# Fitting a nanobody to a bacterial SH3 domain

How can a binder cover exposed aromatic rings while satisfying the polar groups around them? That is the problem posed by this site on an SH3 domain-containing protein from Bacillota, where tryptophans, tyrosines and a phenylalanine lie among serines and charged side chains.

Target sequence: MVIRSYESSSPDPIVLRKGERVILGQTYEGEENWPHWVFCSKPDRSQGGWVPEQIISRGIEDGVIKENYSAKELTMAENEVVQGLKELNGWVWCKRLNNHEIGWFPKDNLKELT

Starting nanobody (VHH) sequence: QVQLQESGGGLVQAGGSLRLSCAASGSISRVLLDGWYRQAPGKQRELLASITSDGSTYYADSVKDRFTISRDNAKNTVYLQINSLKPEDTAVYYCNSLFQLRPLSVEWYWGQGTQVTVSS

The predicted pose of the binder on its target:
Amino acid sequence: MVIRSYESSSPDPIVLRKGERVILGQTYEGEENWPHWVFCSKPDRSQGGWVPEQIISRGIEDGVIKENYSAKELTMAENEVVQGLKELNGWVWCKRLNNHEIGWFPKDNLKELT
Amino acid sequence: QVQLQESGGGLVQAGGSLRLSCAASGSISRVLLDGWYRQAPGKQRELLASITSDGSTYYADSVKDRFTISRDNAKNTVYLQINSLKPEDTAVYYCNSLFQLRPLSVEWYWGQGTQVTVSS
């Protein structure tokens, strides 16, 4: 259940396919302690975005993506109910139950139902 | 909001050099990627060079060895040194920057452009 709203402001999230090559950049640094997110850009520099380190097979200056990935985030208000599909690095890949929309949402803004 | 402003363009003779600047102002957040592009009349905009926040650079083959991108983090300014200019380098030159907007959100900003005209 969502216990604190979050509004996405990412209008063009990076989308990557398994086997796609990316150029590696900096690791995310912030007060939220969201570790192991790596900035990746496409080789033609047309898109950039944050990618979990776990899905990157790292080379020297580039990497290969291990699975299909989207940086899409959900915008949700308090009391919405979601299905958590996986959790990485302080975020949850969620399915919104009322419309089947899927995307990332901050773990700290969610509470498990018991 | 972030605003980008290019400067340093103008008229120059073939073989000459210019240093273009792209200054960022406003609510400056963490920059992730900077780029320089150009667009000549009737042509598509082309990427010339880019630089990551950790200093990795990219150059298009058409300008490799003549153009150099650099960044001054203290001034929030990206530079493009353009040497050995040719009439075919005549275009409007644009910078863009990708900023971290929220912890894991990003947003592109573009400058208005600066004209470079190379006379023969």

Numbering runs sequentially along each chain and follows no antibody scheme. Each round makes one or more swaps in the current lead, the highest-ranking binder at that point, and is judged against it. The nanobody's binding loops are called CDR1, CDR2 and CDR3. All structures and binding effects here are computed estimates that experiments would have to confirm.

## The CDR2 side and its neighboring loops

Round 1 makes Y58H+R102E, and the variant ranks lower than the starting design. Tyr58 in CDR2 only grazes target Arg45, while Arg102 in CDR3 hydrogen-bonds to the backbone of target Glu7. The variant cannot be placed reliably on the target, so its contacts are unknown. Reversing a charge near a glutamate may be costly, but either swap could be responsible.

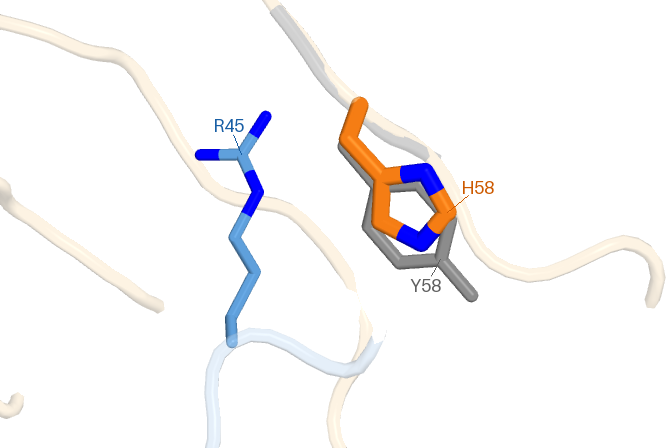
Y58H beside target Arg45, with the variant laid onto the earlier pose, the old side chain gray, the new one orange and the target blue. Throughout, dashed lines are the polar contacts of just the one model drawn; the text follows the consensus of the predictions, so the two can differ.

Round 2 makes T52L, and predicted binding is improved. Thr52 in CDR2 has only a glancing contact with target Arg45, whereas leucine rests against target Phe39. The longer, nonpolar side chain probably helps by covering an aromatic surface that threonine does not reach. This variant becomes the current lead.

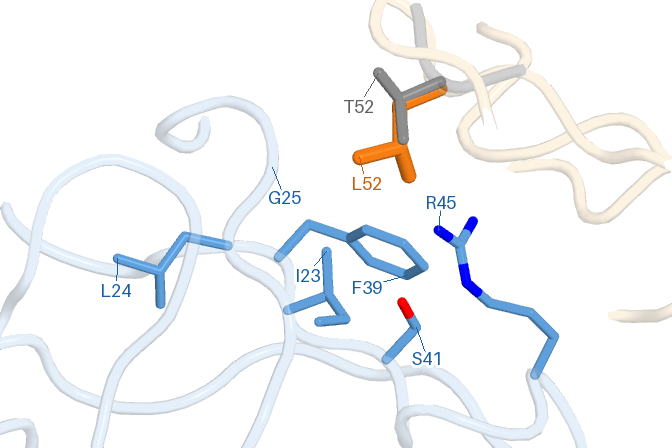
T52L among target Ile23, Phe39, Ser41 and Arg45.

Round 3 makes L33I+D54N, and the design ranks far higher. In CDR1, Leu33 by now lies against target Phe39, and isoleucine instead brushes target Ser41. In CDR2, Asp54 has no steady partner, but asparagine hydrogen-bonds to the backbone of target Leu24 and sits against target Gly25. An amide can donate a hydrogen bond where a carboxylate cannot, a plausible advantage, though the swaps are not tested separately. Binder Leu32 and Tyr58 lose some packing, but both swaps carry forward.

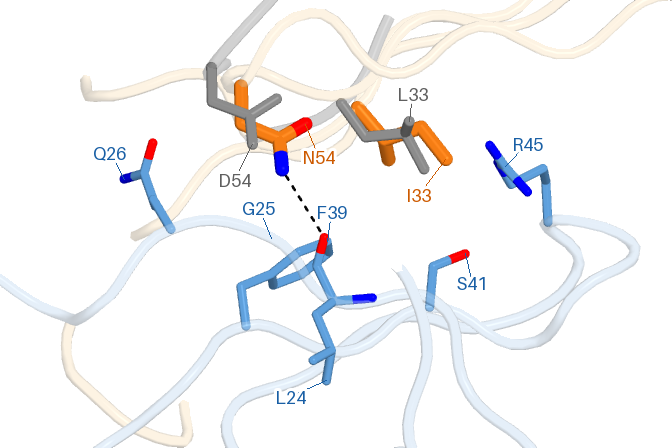
L33I+D54N with target Leu24, Gly25, Phe39 and Ser41.

## The tip of CDR3

Round 4 makes R102Y+S105K, which is predicted to destabilize the complex greatly. Arg102 now leans on target Tyr6, and tyrosine in its place finds no lasting contact. Ser105 fits loosely among target Tyr6, Ser9, Ser10 and Glu73, while lysine settles against that Ser9. The lost contact or the bulk of lysine may explain the drop, and neither swap is kept.

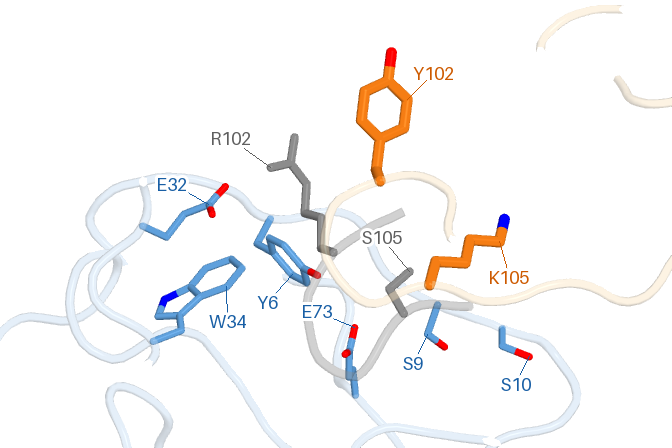
R102Y+S105K near target Tyr6, Ser9, Ser10 and Glu73.

In round 5, P103G+L104K sharply reduces predicted binding. In the current lead, Pro103 meets target Tyr28 and Trp34, and Leu104 nestles among target Trp37, Trp50 and Trp91. No dependable binding geometry emerges for the variant, which is dropped. Burying a charged amine among those rings is a likely penalty, although the pair leaves the effect of glycine unresolved.

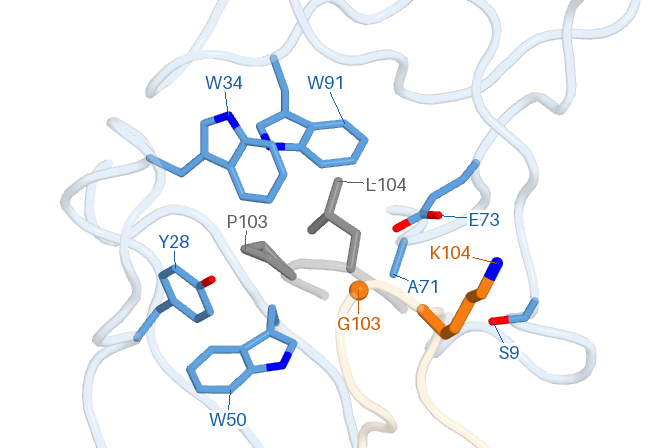
P103G+L104K laid onto the earlier pose, with target Tyr28, Trp34, Trp50 and Trp91.

Round 6 makes Y58G+L104N, and the variant ranks far lower. It removes the binder ring that skims target Arg45 and offers the target's tryptophans a polar amide in place of leucine. Again the pose is too uncertain to read, and the current lead stays. Rounds 5 and 6 together suggest that position 104 needs a nonpolar side chain, though each includes another swap.

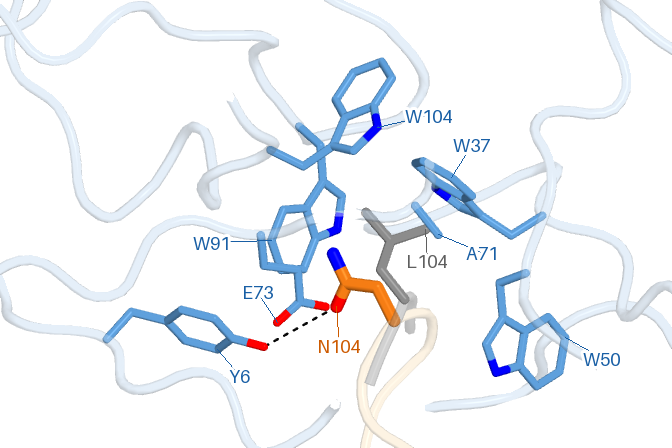
L104N surrounded by target Trp37, Trp50, Glu73 and Trp91.

Round 7 makes R102G+P103G, and the design is predicted to bind much more tightly. Arg102 gives up its packing against target Tyr6, and Pro103 its packing against target Tyr28 and Trp34, leaving glycines that touch these rings only lightly. The gains appear next door: binder Gln100 hydrogen-bonds to target Trp50, Leu101 meets target Ser9, and the Leu104 backbone bonds to target Glu73. Glycine takes little room and allows unusual backbone angles, so it may let the loop seat better. Both swaps join the current lead.

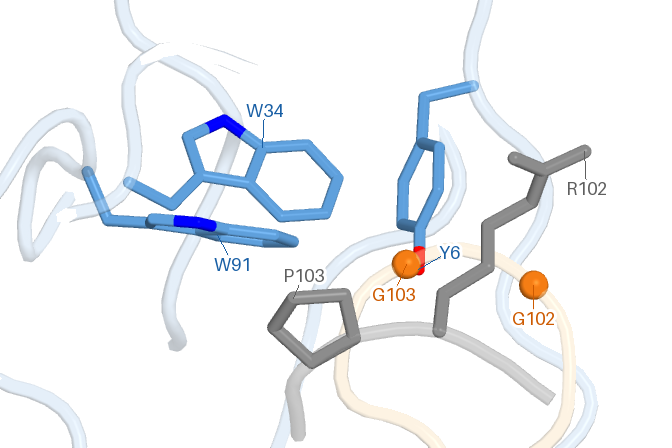
R102G+P103G with target Tyr6, Trp34 and Trp91, the old binder laid onto the new pose.

## The strands around target Phe39

In round 8, R30S+L52N reduces predicted binding by a wide margin. Arg30 in CDR1 hydrogen-bonds to the backbone of target Glu29, and the shorter serine holds on to nothing. Leu52 now spans target Ile23, Ser41 and Arg45, of which asparagine keeps only the arginine. Binder Asn54, Leu101 and Leu104 also lose contacts. Shorter reach and poorer nonpolar cover could both contribute, and the pair is discarded.

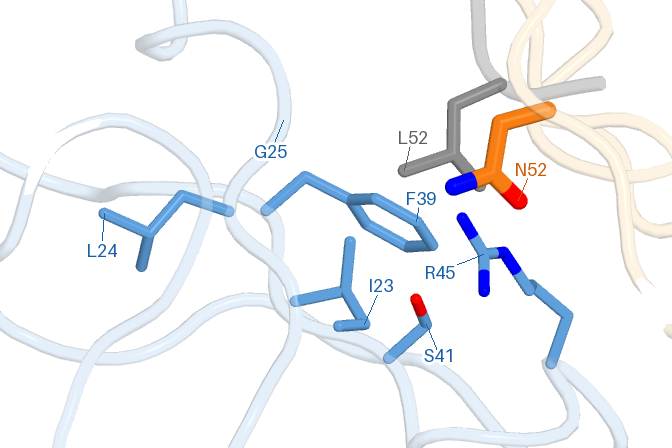
L52N beside target Ile23, Phe39, Ser41 and Arg45.

Round 9 makes L98R+G103D, which ranks far below the current lead. Leu98 in CDR3 lies against target Phe39 and Gly48, and Gly103 skirts the target's aromatic cluster. The variant has no trustworthy pose to inspect. Both swaps bring bulk and charge to largely nonpolar surroundings, so either might be disruptive.

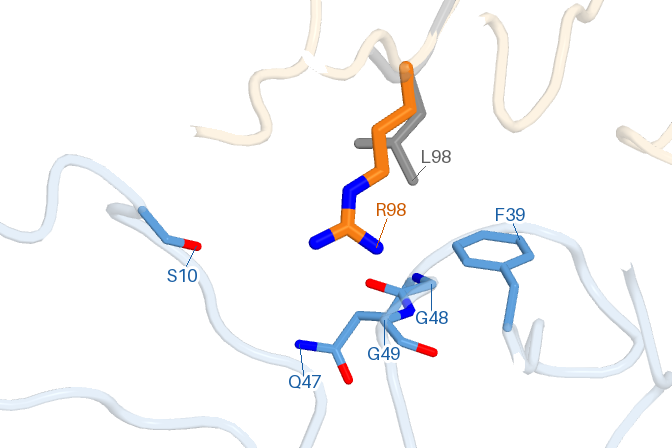
L98R laid onto the earlier pose, near target Ser10, Phe39 and Gly48.

With L32K+L101Y in round 10, the binder is predicted to bind much more weakly. Lysine in CDR1 still contacts target Phe39 and Trp50, as Leu32 does, while tyrosine loosens the contact that Leu101 makes with target Ser9. The hydrogen bonds from Arg30 to target Glu29 and from Gln100 to target Trp50 disappear. A retained contact need not be equally favorable, since lysine may pay to shed water beside the rings. The current lead stands.

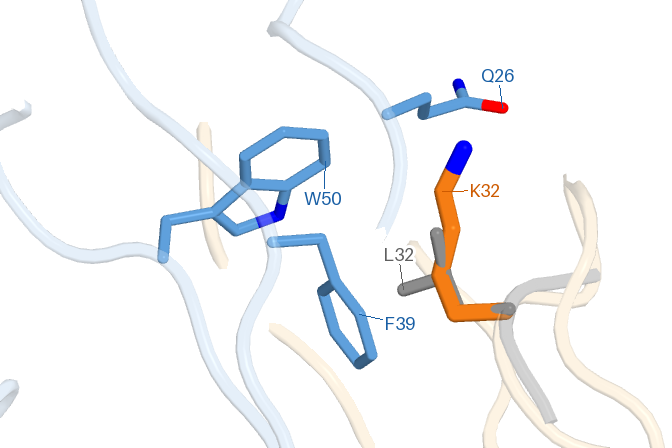
L32K with target Gln26, Phe39 and Trp50.

Round 11 makes L32E+S50A, and predicted binding is greatly reduced. Glutamate also stays against target Phe39 and Trp50, but a carboxylate is a poor match for electron-rich ring faces. In CDR2, alanine remains next to target Arg45 without the hydroxyl that lets Ser50 hydrogen-bond to it. Binder Arg30 and Ser53 lose hydrogen bonds too. Each swap has a plausible cost, and neither is retained.

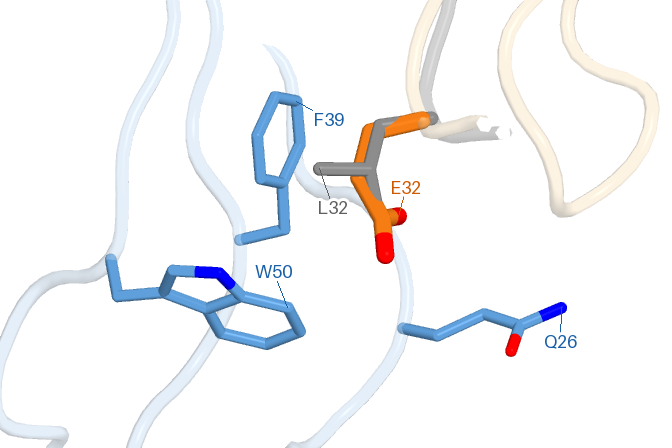
L32E facing target Gln26, Phe39 and Trp50.

Round 12 makes L32S+Y58V, and this design ranks far lower. Serine keeps the contact of Leu32 with target Phe39 but no longer reaches target Trp50. Valine sits more firmly against target Arg45 than Tyr58 does, and binder Ser56 gains hydrogen bonding to that arginine. Apparently these gains cannot offset the reduced aromatic cover and the contacts lost by binder Arg30, Leu47 and Asn54.

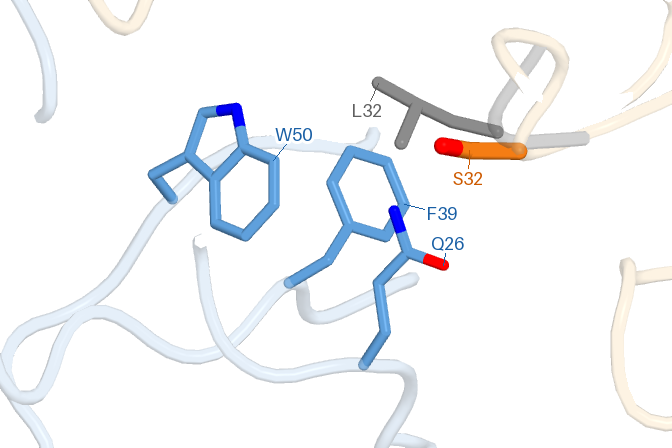
L32S next to target Gln26, Phe39 and Trp50.

## CDR3 and CDR1 around target Trp50

In round 13, G103A is predicted to destabilize the complex. Alanine presses against target Tyr6, Trp34 and Trp91, which glycine only brushes. Binder Ser105 changes hydrogen-bond partners, while the bonds from Gln100 to target Trp50 and from the Leu104 backbone to target Glu73 are lost. Even a methyl group seems enough to shift the loop, so Gly103 stays.

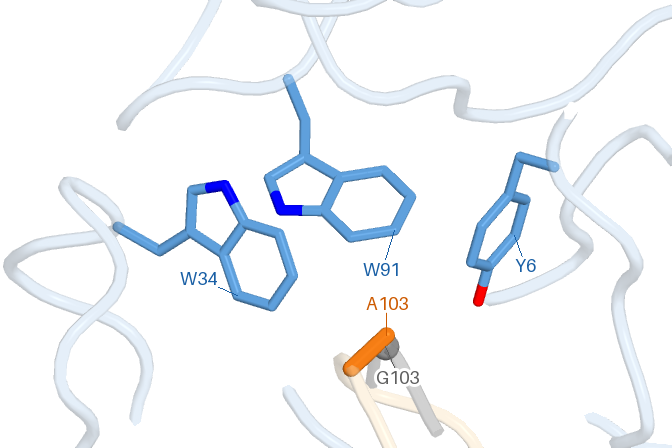
G103A among target Tyr6, Trp34 and Trp91.

Round 14 makes R30N+L32N, and the variant is predicted to bind far more weakly. Asn30 offers nothing to replace the bond between Arg30 and the target's Glu29 backbone. Asn32 stays on target Phe39 and hydrogen-bonds to target Gln26, but leaves target Trp50. Binder Leu47 and Ser50 also lose interactions with target Arg45. The new polar contact appears to be poor compensation, and the pair is set aside.

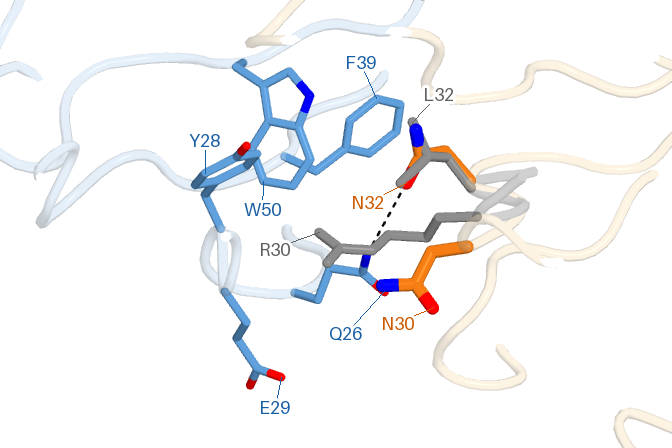
R30N+L32N with target Gln26, Glu29, Phe39 and Trp50.

Round 15 makes R30F+L32N, which ranks lower than the current lead. Asn32 again touches target Phe39 without reaching target Trp50, but Phe30 now lies against that tryptophan, in exchange for arginine's bond to target Glu29. The drop is smaller than in round 14, and the two variants differ only at position 30. Phenylalanine may therefore restore some of the cover that Leu32 provides, though not enough to be kept.

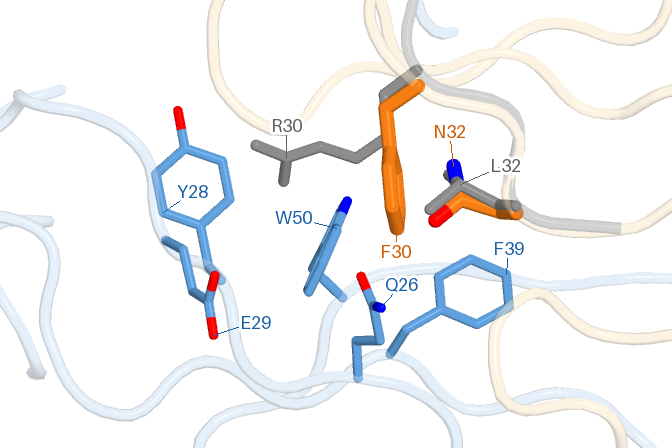
R30F+L32N beside target Gln26, Glu29, Phe39 and Trp50.

## CDR3 along the serine-rich loop and the aromatic cluster

Round 16 makes L101Q+E107R, and predicted binding is improved. Glutamine preserves the contact of Leu101 with target Ser9. Glu107 only grazes that serine, whereas arginine lies against target Pro11. Binder Ser105 trades its hydrogen bond to target Ser8 for bonds to target Tyr6 and the target's Ser9 backbone. Glutamine may suit this polar loop, and arginine's long stem may cover the proline, but their shares cannot be separated. Both carry forward.

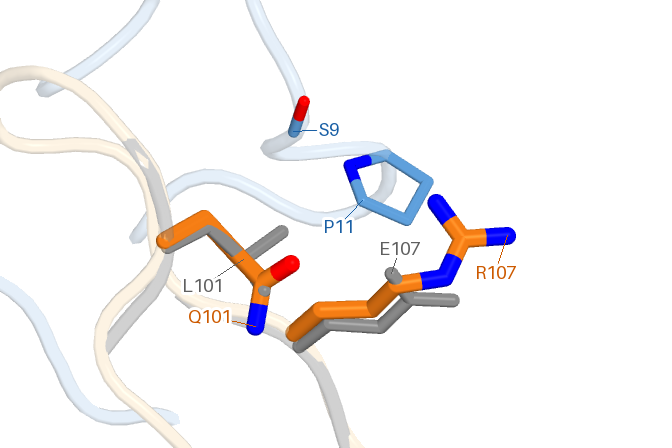
L101Q+E107R alongside target Ser9 and Pro11.

In round 17, G103I ranks far lower. Isoleucine turns glycine's light touch into firm contact with target Trp34 and Trp91. However, Gln100 loses its hydrogen bond to target Trp50, and the Gly102 backbone loses its bond to target Tyr6. As with alanine, added bulk seems to displace the loop, and the larger side chain costs more.

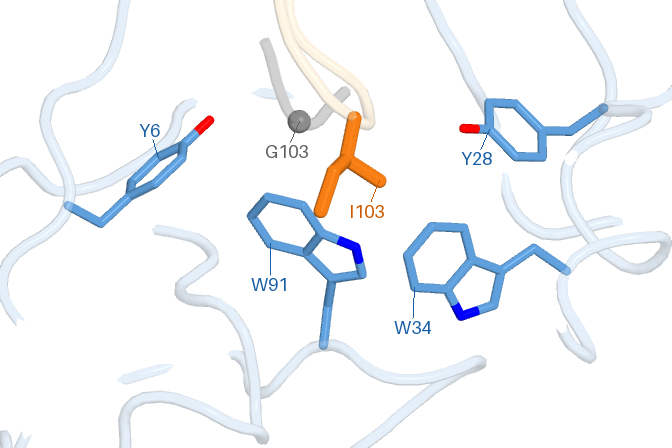
G103I with target Tyr6, Tyr28, Trp34 and Trp91.

Round 18 makes G103P, which is predicted to destabilize the complex severely. Proline, the starting residue here, sits closer against target Trp34 than glycine does, but Gln100 lets go of target Trp50. New contacts between binder Trp108 and target Asp12 do not rescue the variant. This lone reversal suggests that removing the rigid ring contributes to the gain in round 7, and that lysine is the likelier problem in round 5.

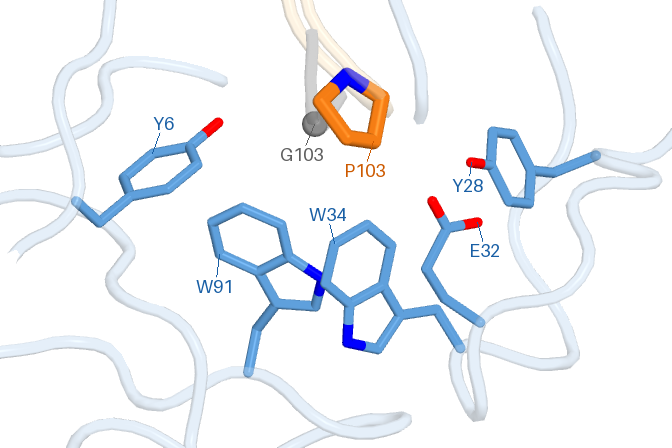
G103P near target Tyr6, Tyr28, Trp34 and Trp91.

Round 19 makes L104F, and predicted binding is strongly reduced. Phenylalanine meets the same target rings as leucine: Tyr28, Trp34, Trp37, Trp50 and Trp91. Yet its backbone no longer bonds to target Glu73, and Gln100 again parts from target Trp50. The pocket appears to select for size and shape as well as nonpolar character, so leucine stays.

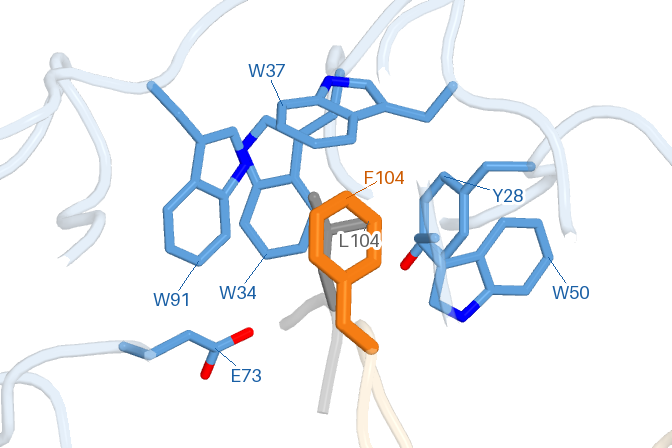
L104F among target Tyr28, Trp34, Trp37, Trp50, Glu73 and Trp91.

## The interface as a whole

The best design comes from round 16 and carries L33I+T52L+D54N+L101Q+R102G+P103G+E107R. It ranks far higher than the start, and its interface is predicted with confidence.

Final sequence: QVQLQESGGGLVQAGGSLRLSCAASGSISRVLIDGWYRQAPGKQRELLASILSNGSTYYADSVKDRFTISRDNAKNTVYLQINSLKPEDTAVYYCNSLFQQGGLSVRWYWGQGTQVTVSS

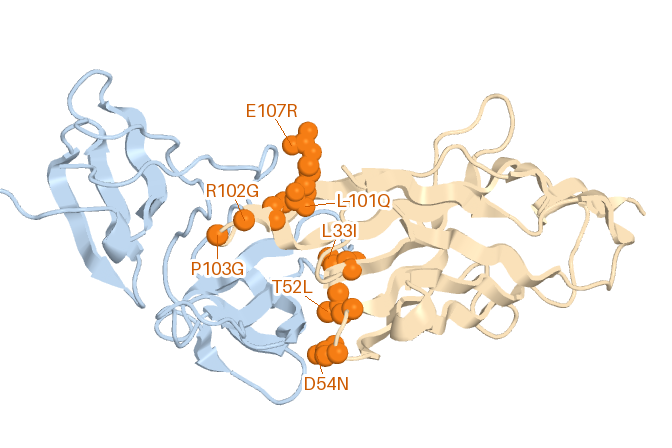
The final complex, with the target pale blue, the binder pale orange and side chains that differ from the start as orange spheres.

The predictions favor a CDR3 that places Leu104 in the target's tryptophan-rich pocket, preceded by glycines at 102 and 103. That arrangement accompanies hydrogen bonds from Gln100 to target Trp50 and from the Leu104 backbone to target Glu73. The evidence is clearest for Gly103 and Leu104, which are tested by single swaps. Along the target's serine-rich loop, the favored combination is a small, polar Ser105 with Gln101 and Arg107.

Across the target's strands, the predictions favor aliphatic side chains: Leu32 over target Phe39 and Trp50, Ile33 and Leu98 against that phenylalanine, and Leu52 beside target Ser41 and Arg45. Hydrogen-bond donors suit the rim, where Arg30 and Asn54 reach the target backbone and Ser53 meets target Gln26. Apart from Leu52, these preferences rest on paired swaps or on modelled contacts alone.

The changes to avoid are any added bulk at binder position 103, an aromatic ring at 104, and probably polar or charged side chains at 32, 52, 98 and 104. On this target, extra local packing is predicted to be a poor trade when it unseats the hydrogen bonds of the surrounding loop.